Q: The target is a tetratricopeptide repeat-containing protein from Bacillota.

Target sequence: MFFFKKKNQPTETVASITKTEVVGPDLRIRVEQLKNELEVANGDLRLQILNELGSKSFVLQETDAAIQYYEMSIQENRTLGKAYTDLLKLYNIKRKEAVNSKNDEQLQQYLSKIDDLMKLSKDVIRGLD

Starting minibinder: MSEEDEREKERALRAFRNLAKVADPSDLEAFLTFFEKLAEGMRNREELKRKLREIYEEVMRKR

Predicted starting complex, target first:
């Protein structure tokens, strides 16, 4: 089980910006453009758009949207790369939220998602899907 | 050692190497622990764990 070792103290938005992408109106416009492009994309282009949407949504701190796009990416391309590492981070964010709010349903949901995602690494190592 | 065991080792090393390219340092340490645990269930566990540690240390040296 991965743990993000950062403190849960309230110095929040500046740390997010240090991920080398700046939150602003241009980022939100780019996300909307990518959503439109996704509707007709296939193959490698589709995977690139899904991963970019996941990454940009993560920067925007739109955790649920980032999870959705990365889950779609991994469902369509089961590899251990950036989408995999970011999705694990996002699942851990949701798990920590559930612990802090004592939300057992969310806790069990995201523990199960983490377990399923970790199984992907086993499948890749064994040459399975 | 079987041909399947060798391929499994190579896939594990490739997977960890790919994660090492994109993971933050604290995440990479956790991935190392996870891959070392997976290696305990494999026939090549000592060699695989040694090589995983070598990859980890090489990446951490460059950061």
């Amino acid at each position: 089980m991965f743990f993000f070792k950062k403190k849960n103290q309230p110095t929040e938005t500046v740390a997010s910006i240090t991920k080398t992408e700046v939150v602003g109106p241009d980022l939100r416009i780019r996300v909307e453009q990518l959503k439109n492009e996704l509707e007709v994309a296939n193959g490698d282009l589709r995977l690139q758009i899904l991963n970019e949407l996941g990454s940009k949504s993560f920067v925007l701190q739109e955790t649920d949207a980032a999870i959705q796009y990365y889950e779609m990416s991994i469902q369509e391309n089961r590899t251990l790369g950036k989408a995999y590492t970011d999705l694990l981070k996002l699942y851990n964010i949701k798990r920590k939220e559930a612990v802090n709010s004592k939300n057992d349903e969310q806790l069990q949901q995201y523990l199960s998602k983490i377990d399923d995602l970790m199984k992907l690494s086993k499948d890749v190592i064994r040459g399975l899907d | 050692m079987s041909e399947e065991d060798e391929r499994e080792k190579e896939r594990a090393l490739r997977a960890f190497r790919n994660l090492a390219k994109v993971a933050d340092p604290s995440d990479l340490e956790a991935f190392l622990t996870f891959f070392e645990k997976l290696a305990e269930g494999m026939r090549n566990r000592e060699e695989l764990k040694r090589k995983l540690r070598e990859i980890y240390e090489e990446v951490m040296r460059k950061r």

All structures here are predicted, and the binding outcomes are computed from them rather than measured.

In the first round, does E8W/V22H make this a better or a worse binder?

A: A worse binder, by prediction. In the binder's first helix, E8 rests against target I125 and R126, while V22 only grazes target G81, K82 and T85. The variant cannot be placed reliably on the target, so its contacts offer no explanation. The start remains the working design.

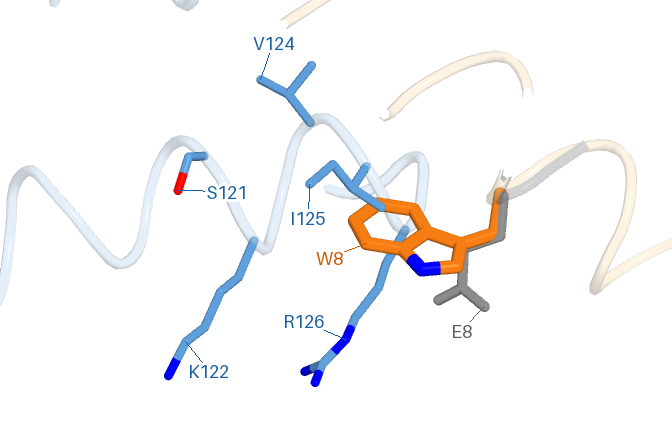
E8W is overlaid on the earlier pose near target I125 and R126, with the old side chain gray, the new one orange and target residues blue. Only one of the repeated predictions is pictured each time, with dashes for its possible hydrogen bonds; the discussion ignores those that don't recur across predictions.

Q: Which is expected to bind more tightly, A30L/F35L or the working design?

A: The working design. In the binder's second helix, A30 has no consistent target contact and F35 lies against target I125. The variant's pose is uncertain, and the effects of these replacements cannot be separated.

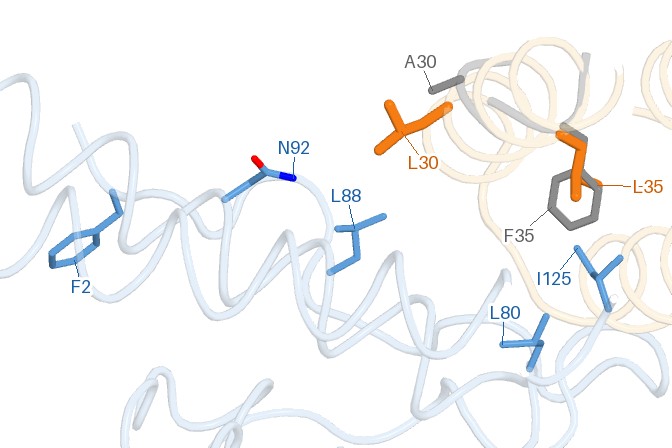
A30L/F35L is shown with target L80, L88, N92 and I125.

Q: Is D27F/F34W predicted to strengthen or weaken binding?

A: To weaken it. In the binder's second helix, D27 forms a salt bridge with target K89, and F34 touches target M118. Phenylalanine cannot pair charges and tryptophan needs more room, but without a dependable pose these are only possible causes.

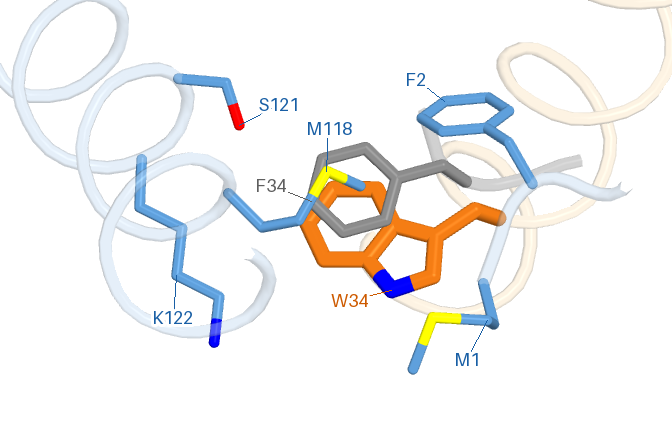
F34W is overlaid on the earlier pose near target M118, S121 and K122.

Q: Does F31L give better affinity than the working design has?

A: Yes, far better predicted affinity, and it becomes the working design. F31, in the binder's second helix, touches target Y84, T85 and L88, whereas leucine keeps only T85. Elsewhere, binder L19 gains target G81 and binder A23 gains target T85, though binder E8 leaves target I125 and binder D27 nears the like-charged target D86. The smaller hydrophobic side chain may let its neighbours settle closer.

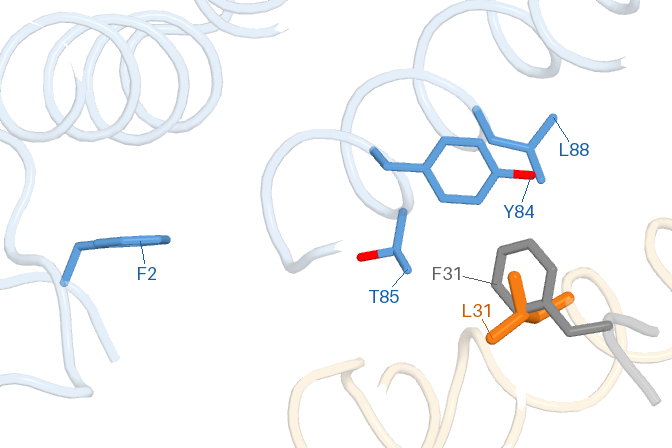
F31L is shown with target Y84, T85 and L88.

Q: Does A12Y/F34K make a better or a worse binder?

A: A far worse one, as modelled. Binder A12, in the first helix, sits against target I125, and binder F34 now meets target Y84, L88, L117 and M118. No trustworthy pose emerges. Tyrosine could crowd its site, or lysine could put a charge in a hydrophobic patch.

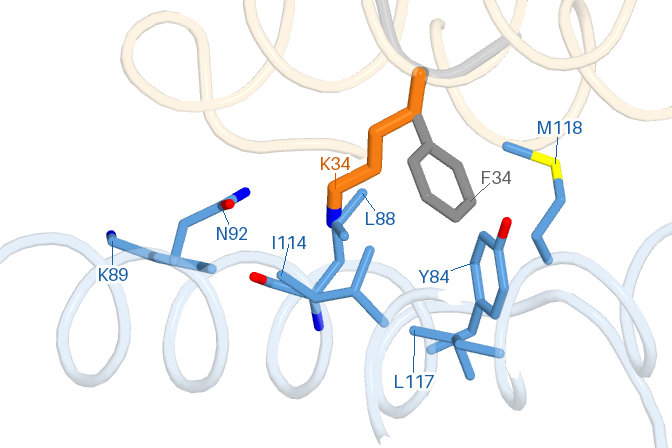
F34K is overlaid on the earlier pose among target Y84, L88, L117 and M118.

Q: Compare D27E with the working design: which binds more tightly?

A: The working design, by a wide predicted margin. Glutamate keeps the salt bridge to target K89, adds one to target K82 and stays near target D86. Binder E8 gains contact with target R126, but binder A23 leaves target T85. The extra length may disturb the fit more than the new charge pair helps.

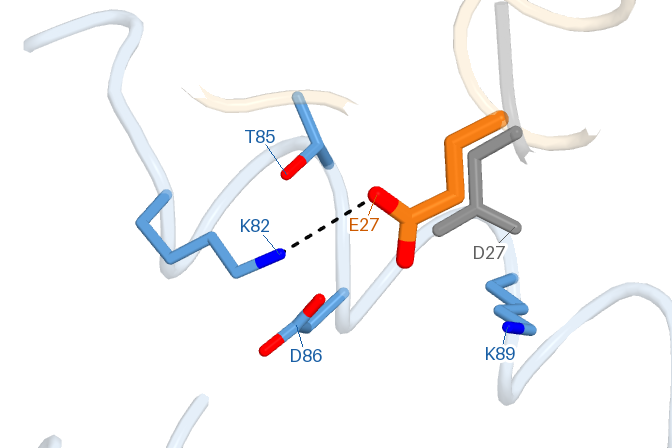
D27E is shown with target K82, T85, D86 and K89.

Q: Is R11N/D24R expected to strengthen or weaken binding?

A: To weaken it greatly. Binder R11, in the first helix, forms a salt bridge with target D129 and hydrogen bonds to the target backbone at R126 and L128. Asparagine bonds to the backbone of target I125 instead. In the binder's loop, D24R turns a salt bridge with target K89 into a meeting of positive charges. Either lost charge pair could matter.

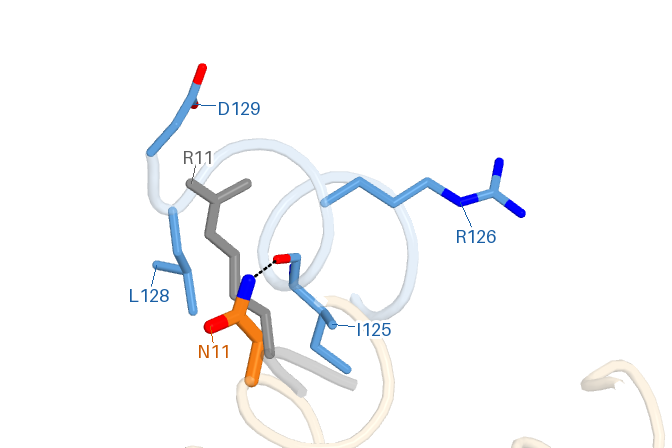
R11N is shown with target I125, R126, L128 and D129.

Q: Does V22W improve on the working design's affinity?

A: Yes, predicted affinity improves, and V22W is carried forward. Valine touches only target K82, while tryptophan spreads across target G81, K82 and T85 and makes a backbone hydrogen bond to target K89. The pose shifts: binder N18 bonds to the backbone of target L80, and binder D27 moves away from target D86 to meet target L88 and N92. Binder D24 loses its salt bridge, which the broader coverage may outweigh.

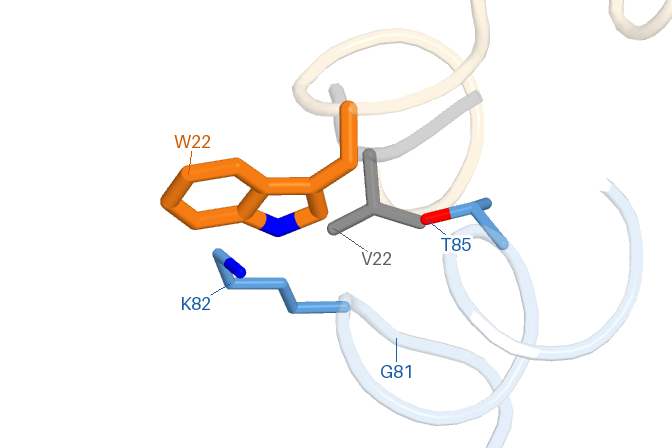
V22W is shown with target G81, K82 and T85, with the old binder overlaid on the new pose.

Q: Is the binder better or worse with L19V/D27E?

A: Far worse, in the prediction. In the binder's first helix, shortening L19 keeps target L80 and Y84 but gives up T85. Binder E27 trades the hydrogen bond with target N92 for a salt bridge with target K89, and binder N18 loses its backbone bond. This round cannot apportion the loss.

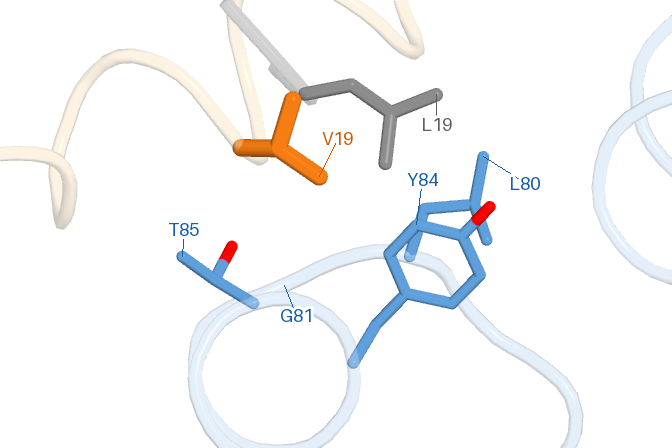
L19V is shown with target L80, Y84 and T85.

Q: Which binds more tightly now, D27E alone or the working design?

A: The working design is predicted to, by far. Glutamate again exchanges target N92 for K89, while binder A23 leaves target T85 and binder L31 loses target Y84 and L88. The longer side chain appears to unseat nearby packing, even without L19V.

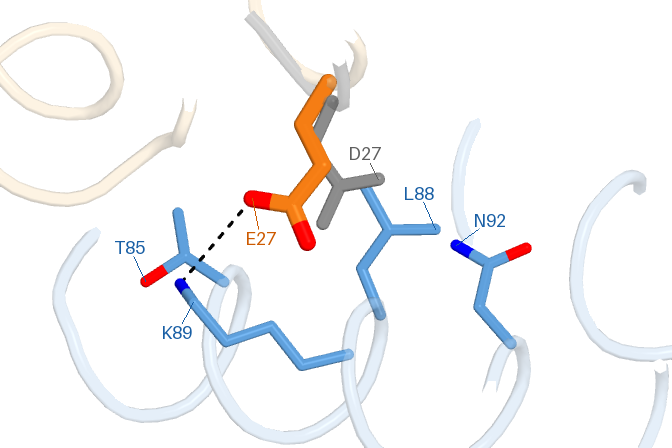
D27E is shown with target L88, K89 and N92.

Q: Is D27N predicted to strengthen or weaken binding?

A: To weaken it. Asparagine leaves target L88 and N92, bonding to the backbone of target T85 and touching target K89. Binder D24 regains its salt bridge, but binder W22 loses target G81 and its bond to K89. Since asparagine resembles aspartate in size, charge probably matters here as well as length.

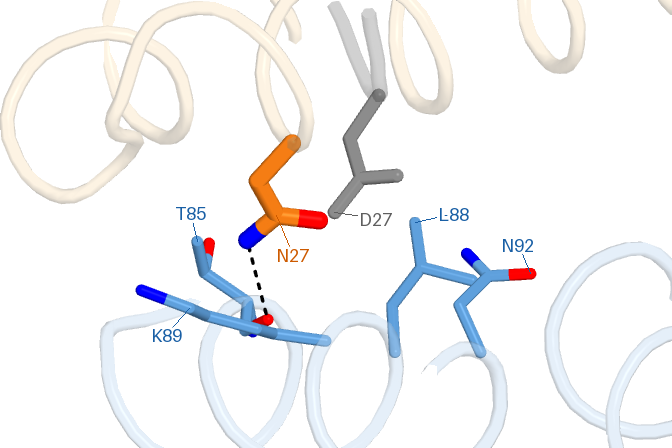
D27N is shown with target T85, L88, K89 and N92.

Q: Does W22Y give better affinity?

A: No, computed affinity is about equal, and the working design keeps W22. Tyrosine covers the same target G81, K82 and T85 without the backbone bond to target K89, suggesting that aromatic coverage matters more than that bond.

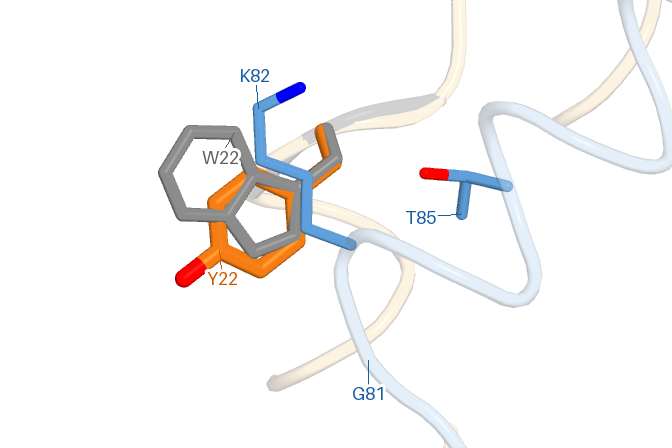
W22Y is shown with target G81, K82 and T85.

Q: Does N18L make a better or a worse binder?

A: A far worse binder is predicted. N18, in the binder's first helix, hydrogen bonds to the backbone of target L80, which a leucine side chain cannot do. That is a plausible cause, although the variant has no reliable pose to confirm it.

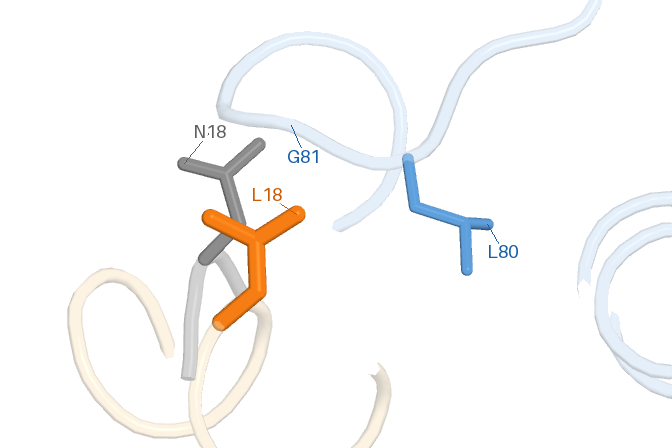
N18L is shown with target L80 and G81.

Q: Between A23T/D24Y and the working design, which binds more tightly?

A: The working design, with a large computed advantage. In the binder's loop, A23 lies against target T85 and D24 against target K89. Larger side chains may not fit this turn, but the variant's placement is too uncertain to tell.

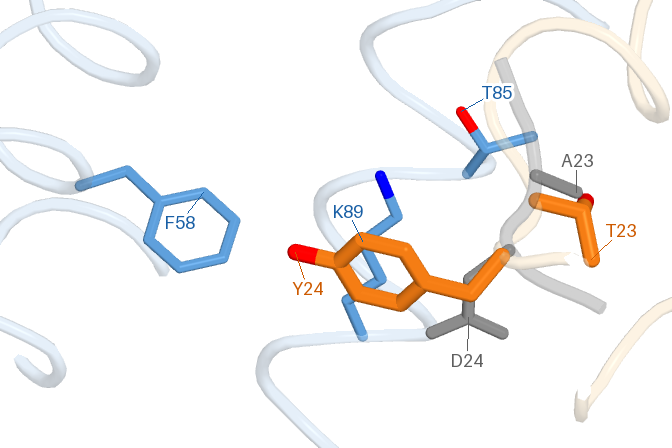
A23T/D24Y is overlaid on the earlier pose near target T85 and K89.

Q: Is A15V expected to strengthen or weaken binding?

A: To weaken it. Binder A15, in the first helix, touches target L80. Valine keeps that contact and reaches target I125, while binder W22 loses its backbone bond to target K89. W22Y loses that bond without evident cost, so the contacts do not readily explain this result.

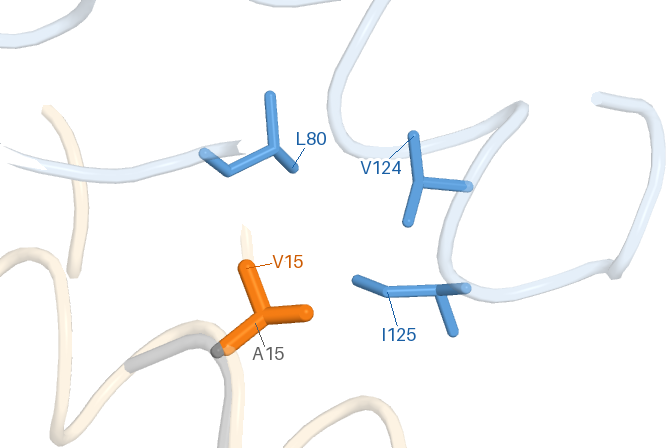
A15V is shown with target L80, V124 and I125.

Q: Does N18K/W22Y offer better affinity than the working design?

A: No, far poorer predicted affinity. Lysine still bonds to the backbone of target L80, and tyrosine covers target G81, K82 and T85. However, binder A23 leaves target T85, and binder D27 loses target L88 and N92. Because W22Y alone is neutral, the longer, charged lysine is the likely cause.

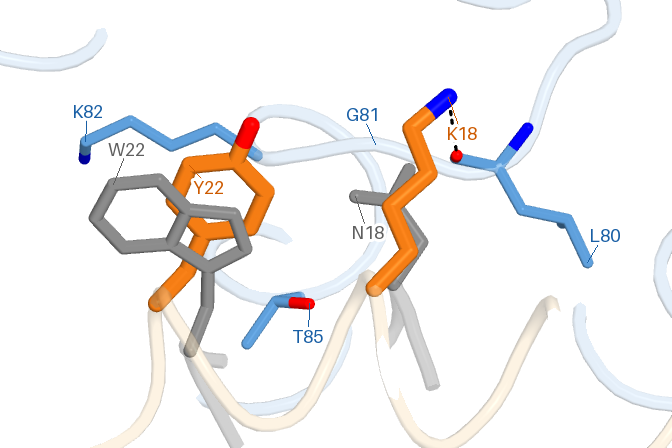
N18K/W22Y is shown with target L80, G81, K82 and T85.

Q: Does A15N/W22Y yield a better or a worse binder?

A: A better binder, as modelled, and both replacements enter the working design. Asparagine touches target L80 as alanine does, and tyrosine keeps target G81, K82 and T85 without the bond to K89. The neutral result for W22Y alone points to A15N, at least alongside tyrosine, though the contacts do not show why.

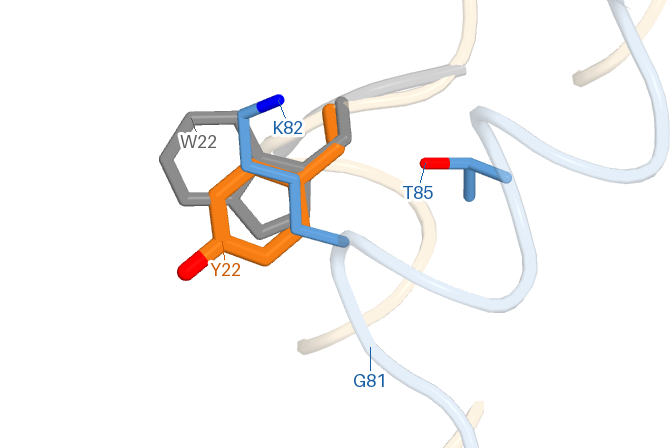
W22Y is shown beside target G81, K82 and T85.

Q: Compare Y22S/D24E with the working design: which binds more tightly?

A: The prediction strongly favors the working design. Serine lacks the ring that binder Y22 lays over target G81, K82 and T85, and glutamate lengthens the loop residue touching target K89. With no dependable pose, either could be responsible.

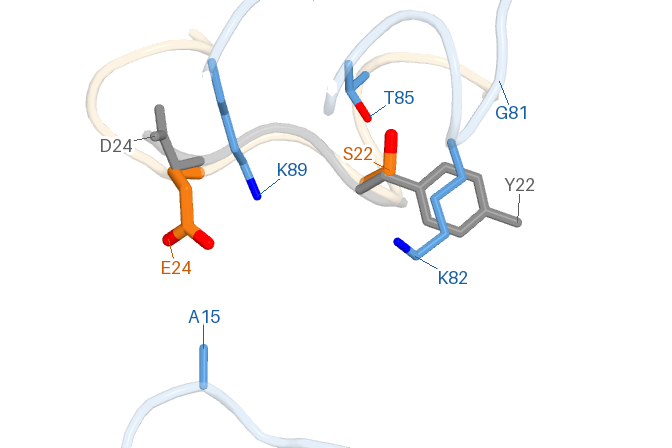
Y22S/D24E is overlaid on the earlier pose near target G81, K82, T85 and K89.

Q: Is S26E predicted to strengthen or weaken binding?

A: Neither; predicted binding stays about the same, and the working design keeps S26. This serine in the binder's second helix has no lasting target contact. Glutamate gains a salt bridge with target K96, while binder D24 loses contact with target K89. These may cancel, or the new pair may simply add little.

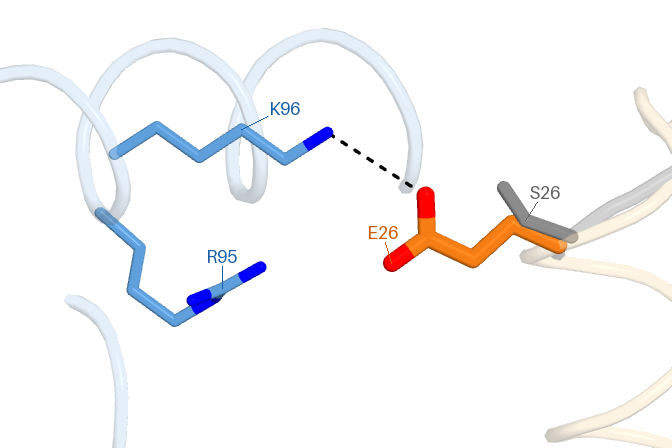
S26E is shown with target R95 and K96.

Q: Which design ranks best overall?

A: The one carrying A15N/V22Y/F31L relative to the start. It is predicted to bind far better than the start, with a confidently modelled interface.

Its sequence: MSEEDEREKERALRNFRNLAKYADPSDLEALLTFFEKLAEGMRNREELKRKLREIYEEVMRKR

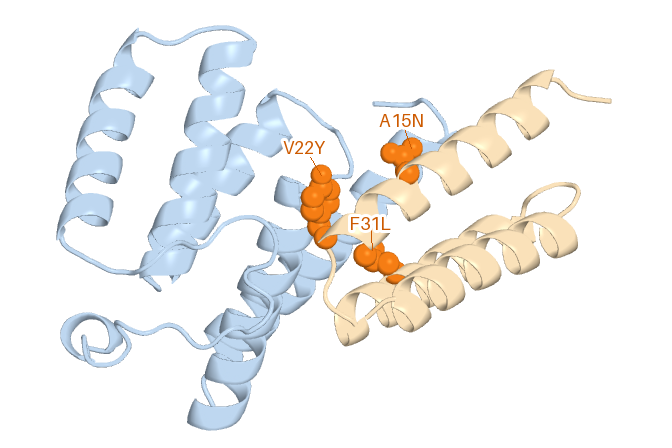
The whole complex shows the target in pale blue and the binder in pale orange, with side chains that differ from the start as orange spheres.

Q: What does this target want from a binder?

A: The predictions favor a hydrophobic face of well-matched size. Binder L19 and L31 together cover target L80, Y84, T85, L88 and M118, with leucine much preferred to phenylalanine at 31. Binder A12, F34, F35 and L38 extend that face along target M118 to I125. At binder position 22, tyrosine or tryptophan suits target G81, K82 and T85.

Around this face they favor short polar side chains: binder N15 beside target L80, binder N18 bonding to that residue's backbone, and binder D27 bonding to target N92. The best design also retains binder R11 near target I125, and binder A23 and D24 against target T85 and K89.

They disfavor glutamate or asparagine at binder position 27, leucine or lysine at 18, and valine at 15. Lysine at 34 and a bulkier loop also look unfavorable, though only paired replacements support that. An added salt bridge does not by itself promise better predicted binding, especially when nearby packing is lost.